# Minibinder variants against a Bacillota AIG2-like protein

The target is a gamma-glutamylcyclotransferase AIG2-like domain-containing protein from Bacillota.

Target sequence: MQTKLYAAYGSNMNLSQMKKRCPKARVVGKGDLLGYKLTFRGTQSGVANVEVINNGKVPVVLWAITNECEKSLDRYEGFPTLYTKKLIEVETPVGTEKVMVYVMTRQYESKPALPNEYYFATISQGYQDNGIDIAFLQEALERCKAELEIK

Starting binder sequence: MSEPEKNRERLNRIVKKAKEKGVDVDDEDKDLFLDALNNLGPEIALELLVDFLRKAPGGEDLTVEDFEEAIN

Predicted structure:
């Protein structure tokens, strides 16, 4: 059975949620998207995105996923309307890998919006599930708040 | 009522409206719709759900407007 690597930076870091969405997926590690920042974009409710920035980094969970998993994830991610796919380099303890990542389409990425409490808690649990420092998530939320005040 | 409880009620109304329009939503798709409502919020979730329903036989002419009452 063929699998591919997928990097999750949002709600799919949550192990219990991924078990429901993709029961055959397996965590193979964690890493960092270097040169990116975590943002929240949308209309009334913000959804996680990654955007290029000098010297940024975004922690990710690396999943090995099957083709069936990818089709299921495509539905949950609203591919290709809400999110599209890119191959992005992820730095891991054993080297750099090009990994499939969902990235928001231009239709949805232009406006900052605060994530709702349920969605943010889901991501927060994903950080805890994987032993990832919550400070990265909190900093992204604070940047989103600052963006909303300027606009 | 909690936001997940509100979203389950929204899901029930969406499923009922879809059936009135000739589209049955199975249990796996209901789980997908509920997760979208909880994670993305009702507005973005509805756009995605309607897009999904348009791909089902009989759903080709569905619009977001058909579900506006159900999503409230």
């Amino acid at each position: 059975m063929q699998t591919k690597l997928y990097a999750a930076y949002g709600s799919n870091m949550n192990l219990s949620q991924m078990k429901k969405r993709c029961p055959k997926a397996r965590v193979v590690g964690k890493g960092d998207l270097l040169g990116y920042k975590l943002t929240f974009r949308g209309t009334q409710s913000g959804v996680a995105n990654v955007e290029v920035i000098n010297n940024g980094k975004v922690p990710v969970v690396l999943w090995a996923i099957t083709n069936e998993c990818e089709k299921s994830l495509d539905r949950y991610e609203g591919f290709p309307t809400l999110y599209t796919k890119k191959l992005i380099e992820v730095e891991t303890p054993v080297g750099t890998e090009k990994v499939m990542v969902y990235v928001m389409t231009r239709q949805y990425e232009s406006k900052p919006a605060l994530p709702n409490e349920y969605y943010f808690a889901t991501i927060s649990q994903g950080y805890q599930d994987n032993g990832i420092d919550i400070a990265f998530l909190q900093e992204a939320l604070e940047r989103c708040k600052a963006e909303l005040e300027i606009k | 009522m909690s936001e997940p409880e509100k979203n389950r009620e929204r899901l029930n109304r969406i499923v009922k409206k879809a059936k009135e329009k000739g589209v049955d939503v199975d249990d796996e798709d209901k789980d997908l719709f509920l997760d979208a409502l909880n994670n993305l919020g009702p507005e973005i979730a509805l756009e995605l759900l309607v897009d999904f329903l348009r791909k089902a036989p009989g759903g080709e002419d569905l619009t977001v407007e058909d579900f506006e009452e159900a999503i409230n």

All structures here are computed, as are the binding outcomes drawn from them; nothing is measured.

## Round 1: P4F and E47Y

The starting binder is the first template. P4F replaces Pro4 in helix 1, which rests against target Tyr118, and E47Y replaces Glu47 in helix 3, which hydrogen-bonds to target Tyr108. If both are introduced, the predicted verdict for binding is impairment.

The variant cannot be placed reliably on the target. Losing the glutamate's hydrogen bond may contribute, but the two mutations are not separated.

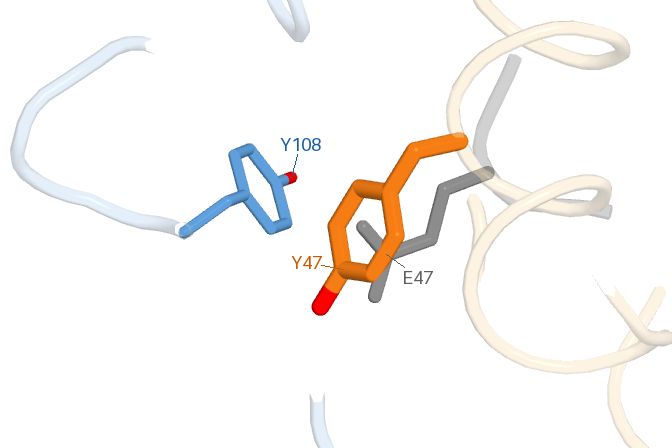
E47Y beside target Tyr108, with the old side chain in gray, the new one in orange and the target in blue. In every panel, a dashed line is a polar contact in that particular model; the text goes by what most predictions agree on, which may be fewer bonds.

## Round 2: D31Y and G41H

Binder Asp31, in helix 2, has no consistent partner on the target, while loop residue Gly41 just grazes target Ser45 and Asn116. When introduced into the template, D31Y and G41H are predicted to impair binding.

No dependable binding mode emerges. The turn between helices 2 and 3 may need glycine's flexibility, though Tyr31 could also be responsible.

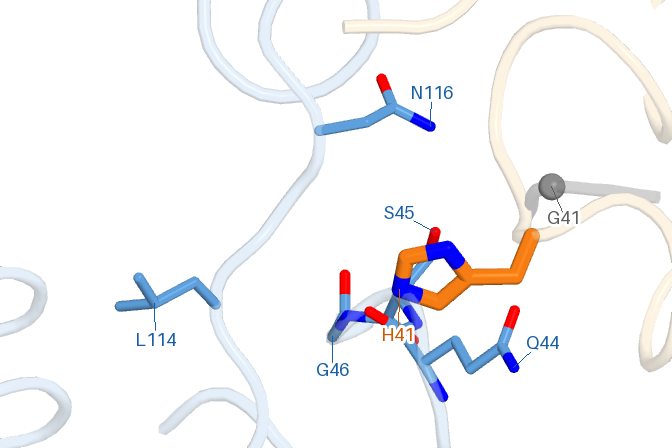
G41H, laid onto the template's pose, near target Gln44, Ser45 and Asn116.

## Round 3: L32M and G41N

L32M alters a helix 2 leucine lying against target Arg75 and Tyr76, and G41N alters the glycine near target Ser45 and Asn116. The modelled grip of this variant on the target loosens.

Its placement is too uncertain to read contacts from. Both variants lacking Gly41 fare worse, which fits a need for glycine, but each carries a second mutation.

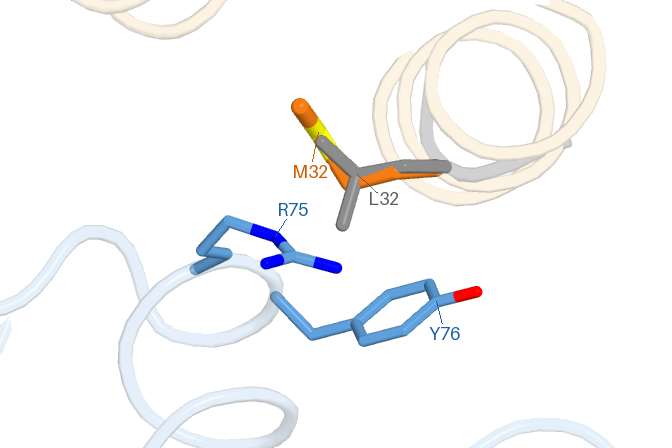
L32M, superposed on the template's pose, beside target Arg75 and Tyr76.

## Round 4: D35W

D35W puts a large aromatic ring in place of Asp35, a helix 2 residue touching target Tyr76. The predicted affinity conferred by D35W trails that of the template.

The complex is poorly defined. Tryptophan may be too bulky here, and it removes a negative charge near target Lys20 and Arg21.

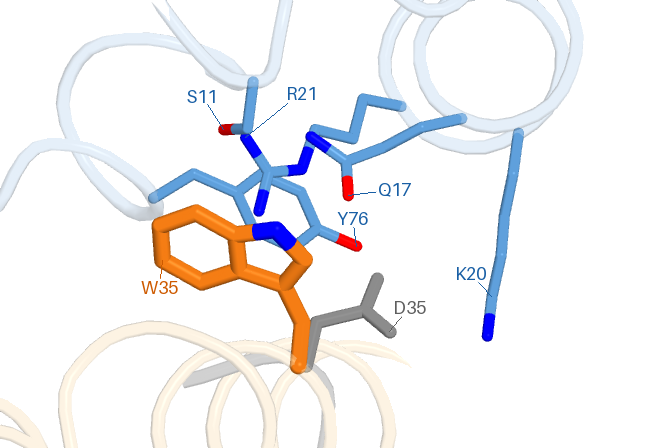
D35W, laid onto the template's pose, among target Gln17, Lys20, Arg21 and Tyr76.

## Round 5: D35R

D35R reverses the charge of the same aspartate beside target Tyr76. Given this mutation, binding is expected to diminish.

Again there are no trustworthy contacts to inspect. Arginine and tryptophan both add bulk and remove the acid, so this basic patch of the target plausibly prefers a small, negative side chain.

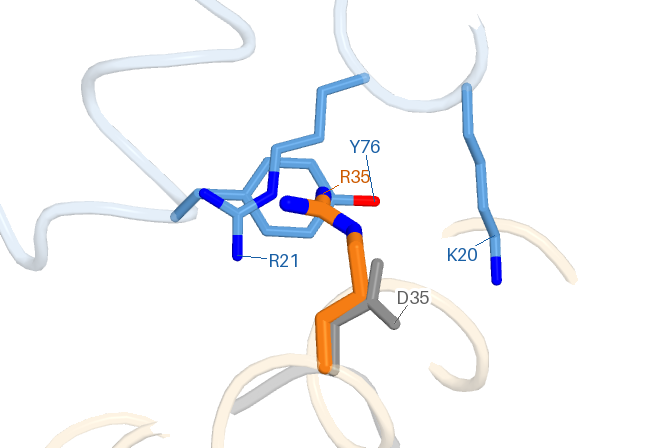
D35R, superposed on the template's pose, near target Lys20, Arg21 and Tyr76.

## Round 6: N38T and E43S

Binder Asn38, in helix 2, leans on target Tyr118, and Glu43, in helix 3, meets target Gln44. If N38T and E43S are introduced, the computed verdict is weaker binding.

The variant's position is unresolved, so contacts offer no explanation. Threonine's branching may strain the helix, or serine may be too short to reach the target.

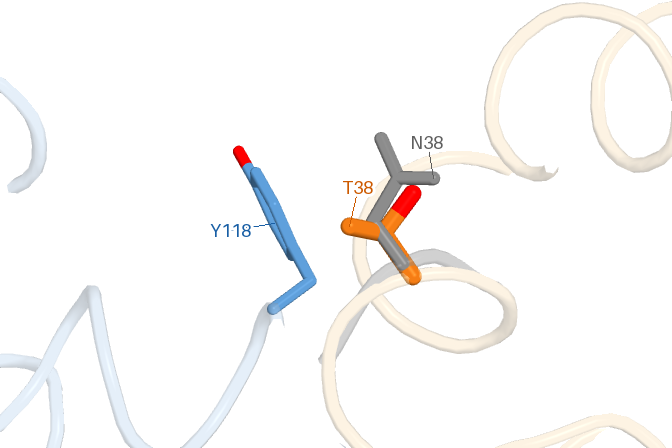
N38T next to target Tyr118.

## Round 7: L32F and D35N

L32F enlarges the leucine against target Arg75 and Tyr76, while D35N neutralizes the aspartate touching that same tyrosine. Introduced together, they impair predicted binding.

The variant has no reliable docked arrangement. Asparagine is about the size of aspartate, so the result fits a role for charge at position 35, although Phe32 alone could account for it.

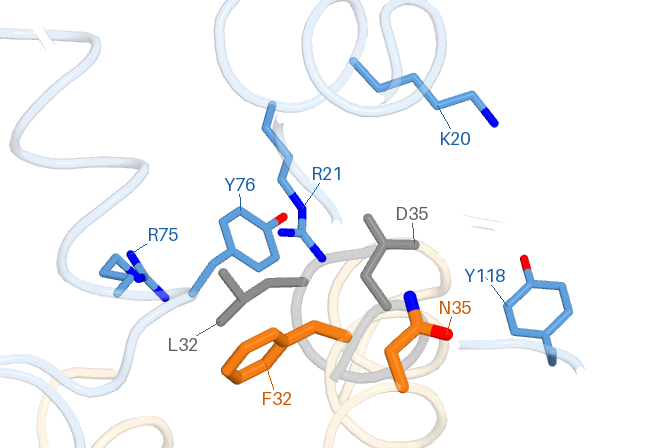
L32F and D35N with target Lys20, Arg21, Arg75 and Tyr76.

## Round 8: L40F

The template is still the starting binder. L40F replaces Leu40 in helix 2, which sits against target Val47 and Leu82. The predicted grip of this variant tightens greatly.

Phe40 keeps both partners and also reaches target Tyr76 and Tyr119. Nearby, binder Leu32 and Asp35 gain contact with target Arg21, and target Tyr76 loses binder Leu32 but gains Ala36. The larger ring probably fills a hydrophobic, partly aromatic pocket that leucine leaves underfilled. This variant becomes the template.

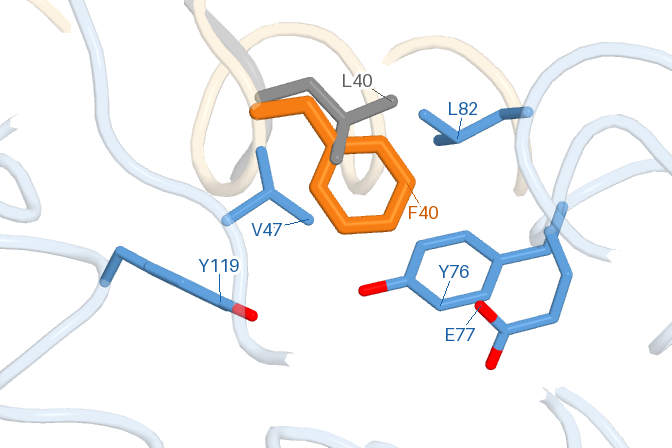
L40F among target Val47, Tyr76, Leu82 and Tyr119.

## Round 9: P4Q and A36Q

P4Q changes the proline on target Tyr118, and A36Q lengthens a helix 2 alanine that touches target Tyr76. The computed affinity conferred by the pair exceeds that of the template.

Gln4 stays on target Tyr118, while Gln36 hydrogen-bonds to the backbone of target Arg75 and Tyr76. Binder Leu48 picks up target Thr81, Leu32 and Asp35 lose their packing against target Arg21, and Phe40 parts from target Tyr119. Glutamine's reach to the backbone is the likelier source of the gain, though neither mutation is tested alone. Both are carried into the template.

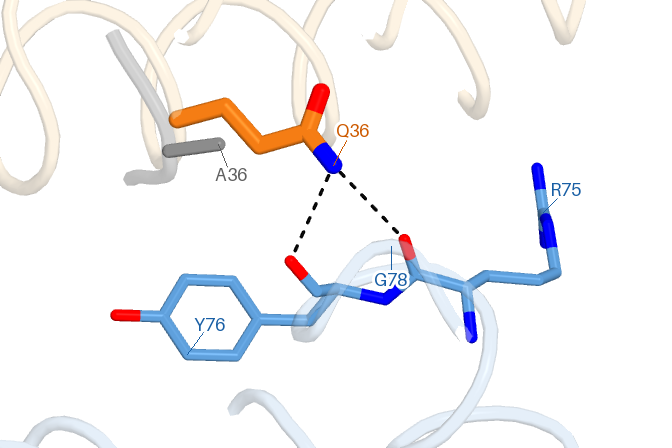
A36Q beside target Arg75, Tyr76 and Gly78.

## Round 10: E28D and L48F

E28D shortens Glu28 in helix 2, which forms a salt bridge with target Arg75. L48F enlarges Leu48 in helix 3, which covers target loop residues Gly78, Thr81 and Leu82. Given both mutations, the expectation is diminished binding.

Asp28 makes no lasting contact, and Phe48 keeps target Gly78 and Leu82 but loses Thr81. Binder Phe40 regains target Tyr119 and binder Phe52 meets target Arg75, evidently without compensating. The broken salt bridge, a poorer fit on the loop, or both may explain the loss.

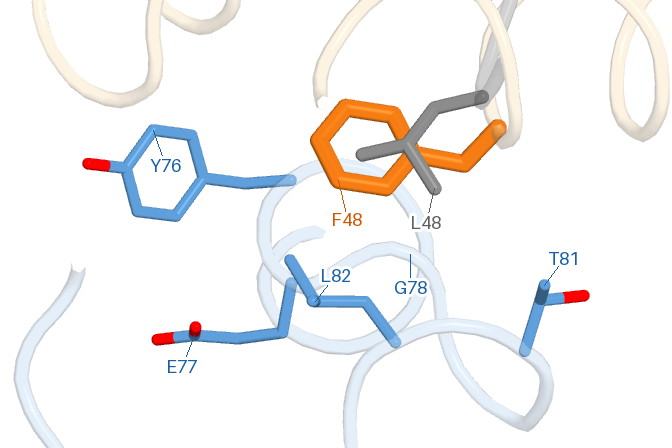
L48F against target Gly78, Thr81 and Leu82.

## Round 11: N38R

N38R replaces Asn38, which in this template touches target Tyr118 and makes a backbone hydrogen bond to target Asn116. If it is introduced, the predicted verdict is essentially no change.

Arg38 preserves both interactions. Binder Gln4 leaves target Tyr118, and binder Phe52 meets target Arg75. A backbone hydrogen bond need not depend on the side chain, which may explain the tolerance. The template keeps Asn38.

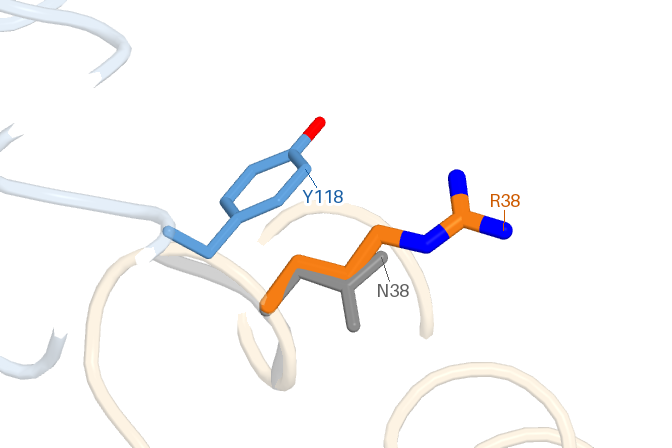
N38R alongside target Tyr118.

## Round 12: L48E

L48E places an acid where Leu48 contacts target Gly78, Thr81 and Leu82. When introduced into the template, it impairs modelled binding.

Glu48 still lies against target Gly78 and Leu82 and now hydrogen-bonds to Thr81, while binder Phe52 touches target Arg75. The new bond probably cannot repay the cost of partly burying a charge where leucine offers a nonpolar surface.

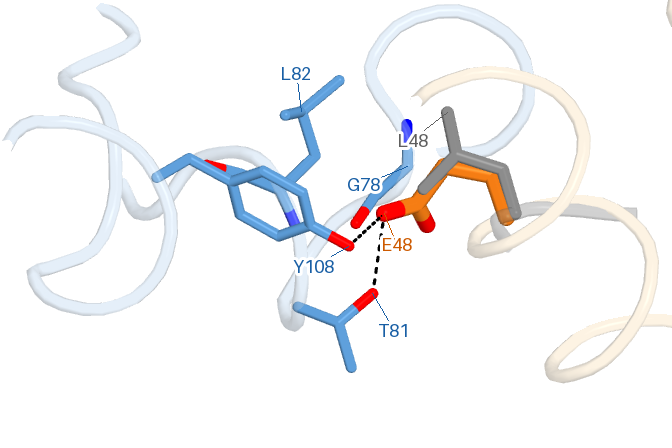
L48E with target Gly78, Thr81, Leu82 and Tyr108.

## Round 13: N38S and N39T

N38S shortens the asparagine beside target Asn116 and Tyr118. N39T replaces its helix 2 neighbor, which hydrogen-bonds to target Gln17 and Tyr76 and rests on Tyr119. The variant's predicted grip loosens.

Ser38 retains the old contacts. Thr39 bonds to target Tyr76 and lies against both Tyr76 and Tyr119, but the bond to Gln17 is gone. Binder Glu43 also shifts its packing from target Gln44 to Thr43. Threonine seems too short to bridge both polar partners, a plausible cause that this double mutant does not isolate.

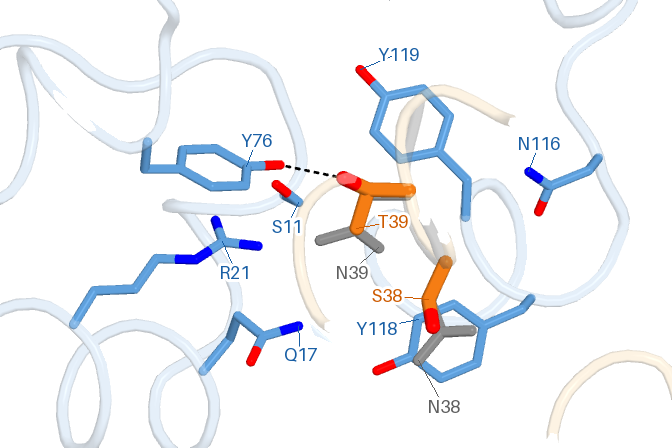
N39T and N38S among target Gln17, Tyr76, Asn116, Tyr118 and Tyr119.

## Round 14: F40V

F40V shrinks the side chain nestled among target Val47, Tyr76 and Leu82. The expected affinity conferred by F40V trails that of the template.

Val40 reaches only target Val47. Binder Gln36 also loses its bond to the backbone of target Tyr76, and binder Asn39 loses its bonds to target Gln17 and Tyr76. The ring therefore appears both to fill the pocket and to hold its polar neighbors in position.

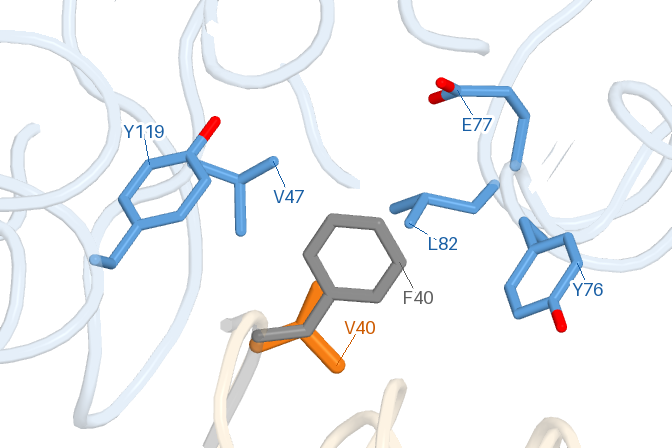
F40V among target Val47, Tyr76, Leu82 and Tyr119.

## Round 15: Q4S and N38S

Q4S and N38S trim two binder residues that touch target Tyr118, the latter also linked to target Asn116 by a backbone hydrogen bond. Given both, binding is expected to be about unaltered.

Ser4 has no stable contact, Ser38 keeps both interactions, and binder Phe52 meets target Arg75. The Gln4 contact thus looks dispensable, and the tolerance of Ser38 points further toward N39T as the liability in round 13. The template is unchanged.

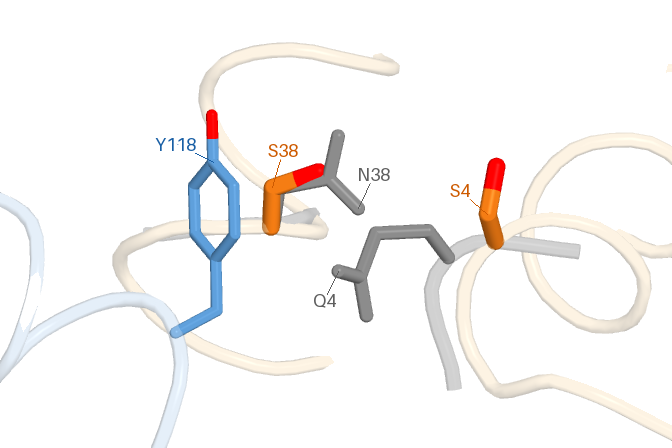
N38S and Q4S around target Tyr118.

## Round 16: I44V

I44V removes one carbon from Ile44 in helix 3, which contacts target Leu82 and Tyr108. If it is introduced, the computed verdict for binding is no appreciable change.

Val44 keeps both partners, so the smaller branched side chain apparently suffices. Binder Phe52 again touches target Arg75, a contact seen in neutral and poorer variants alike. The template keeps Ile44.

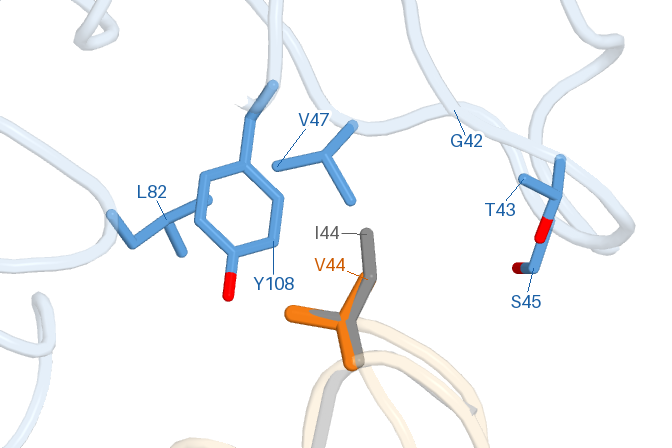
I44V near target Val47, Leu82 and Tyr108.

## The best design and what the target favors

The best design is the round 9 variant, carrying P4Q, A36Q and L40F, and it is predicted to bind far better than the starting binder.

Final sequence: MSEQEKNRERLNRIVKKAKEKGVDVDDEDKDLFLDQLNNFGPEIALELLVDFLRKAPGGEDLTVEDFEEAIN

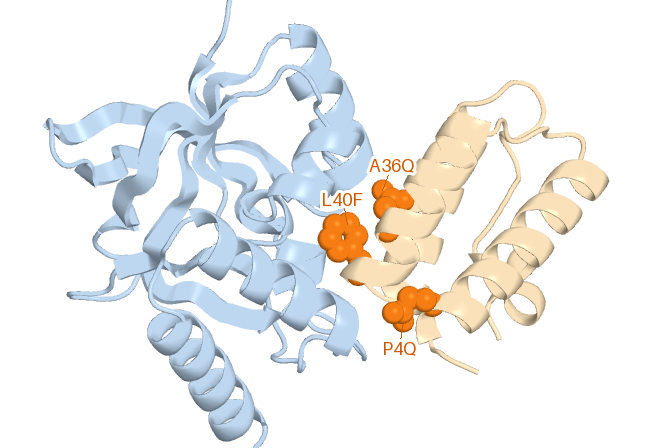
The final complex, with the target in pale blue, the binder in pale orange and the side chains changed from the start as orange spheres.

The predictions favor an interface built on binder helices 2 and 3 and anchored by phenylalanine at position 40, against target Val47, Tyr76 and Leu82. Around it they favor amides long enough to reach their partners: Gln36 for the backbone of target Arg75 and Tyr76, and Asn39 for target Gln17 and Tyr76. Both amide preferences are inferred from paired mutations.

Acids appear to suit the target's arginines. In the final model, binder Glu28 and Asp29 pair with target Arg75, and Asp35 with target Arg21, while Leu32 lies against target Arg75 and Tyr76. On helix 3, the predictions favor aliphatic residues over target Leu82, with leucine at 48 and isoleucine or valine at 44. Binder Glu43, Glu47 and Asp51 border these with hydrogen bonds to target Thr43, Tyr108 and Thr81, respectively. Positions 4 and 38 look tolerant in the final design.

The predictions disfavor a smaller aliphatic residue at 40, an acid at 48 and bulky replacements for Asp35. With less certainty, since these changes come only in pairs, they also argue against shortening Glu28 or Asn39, enlarging Leu48, or replacing Leu32 or Gly41.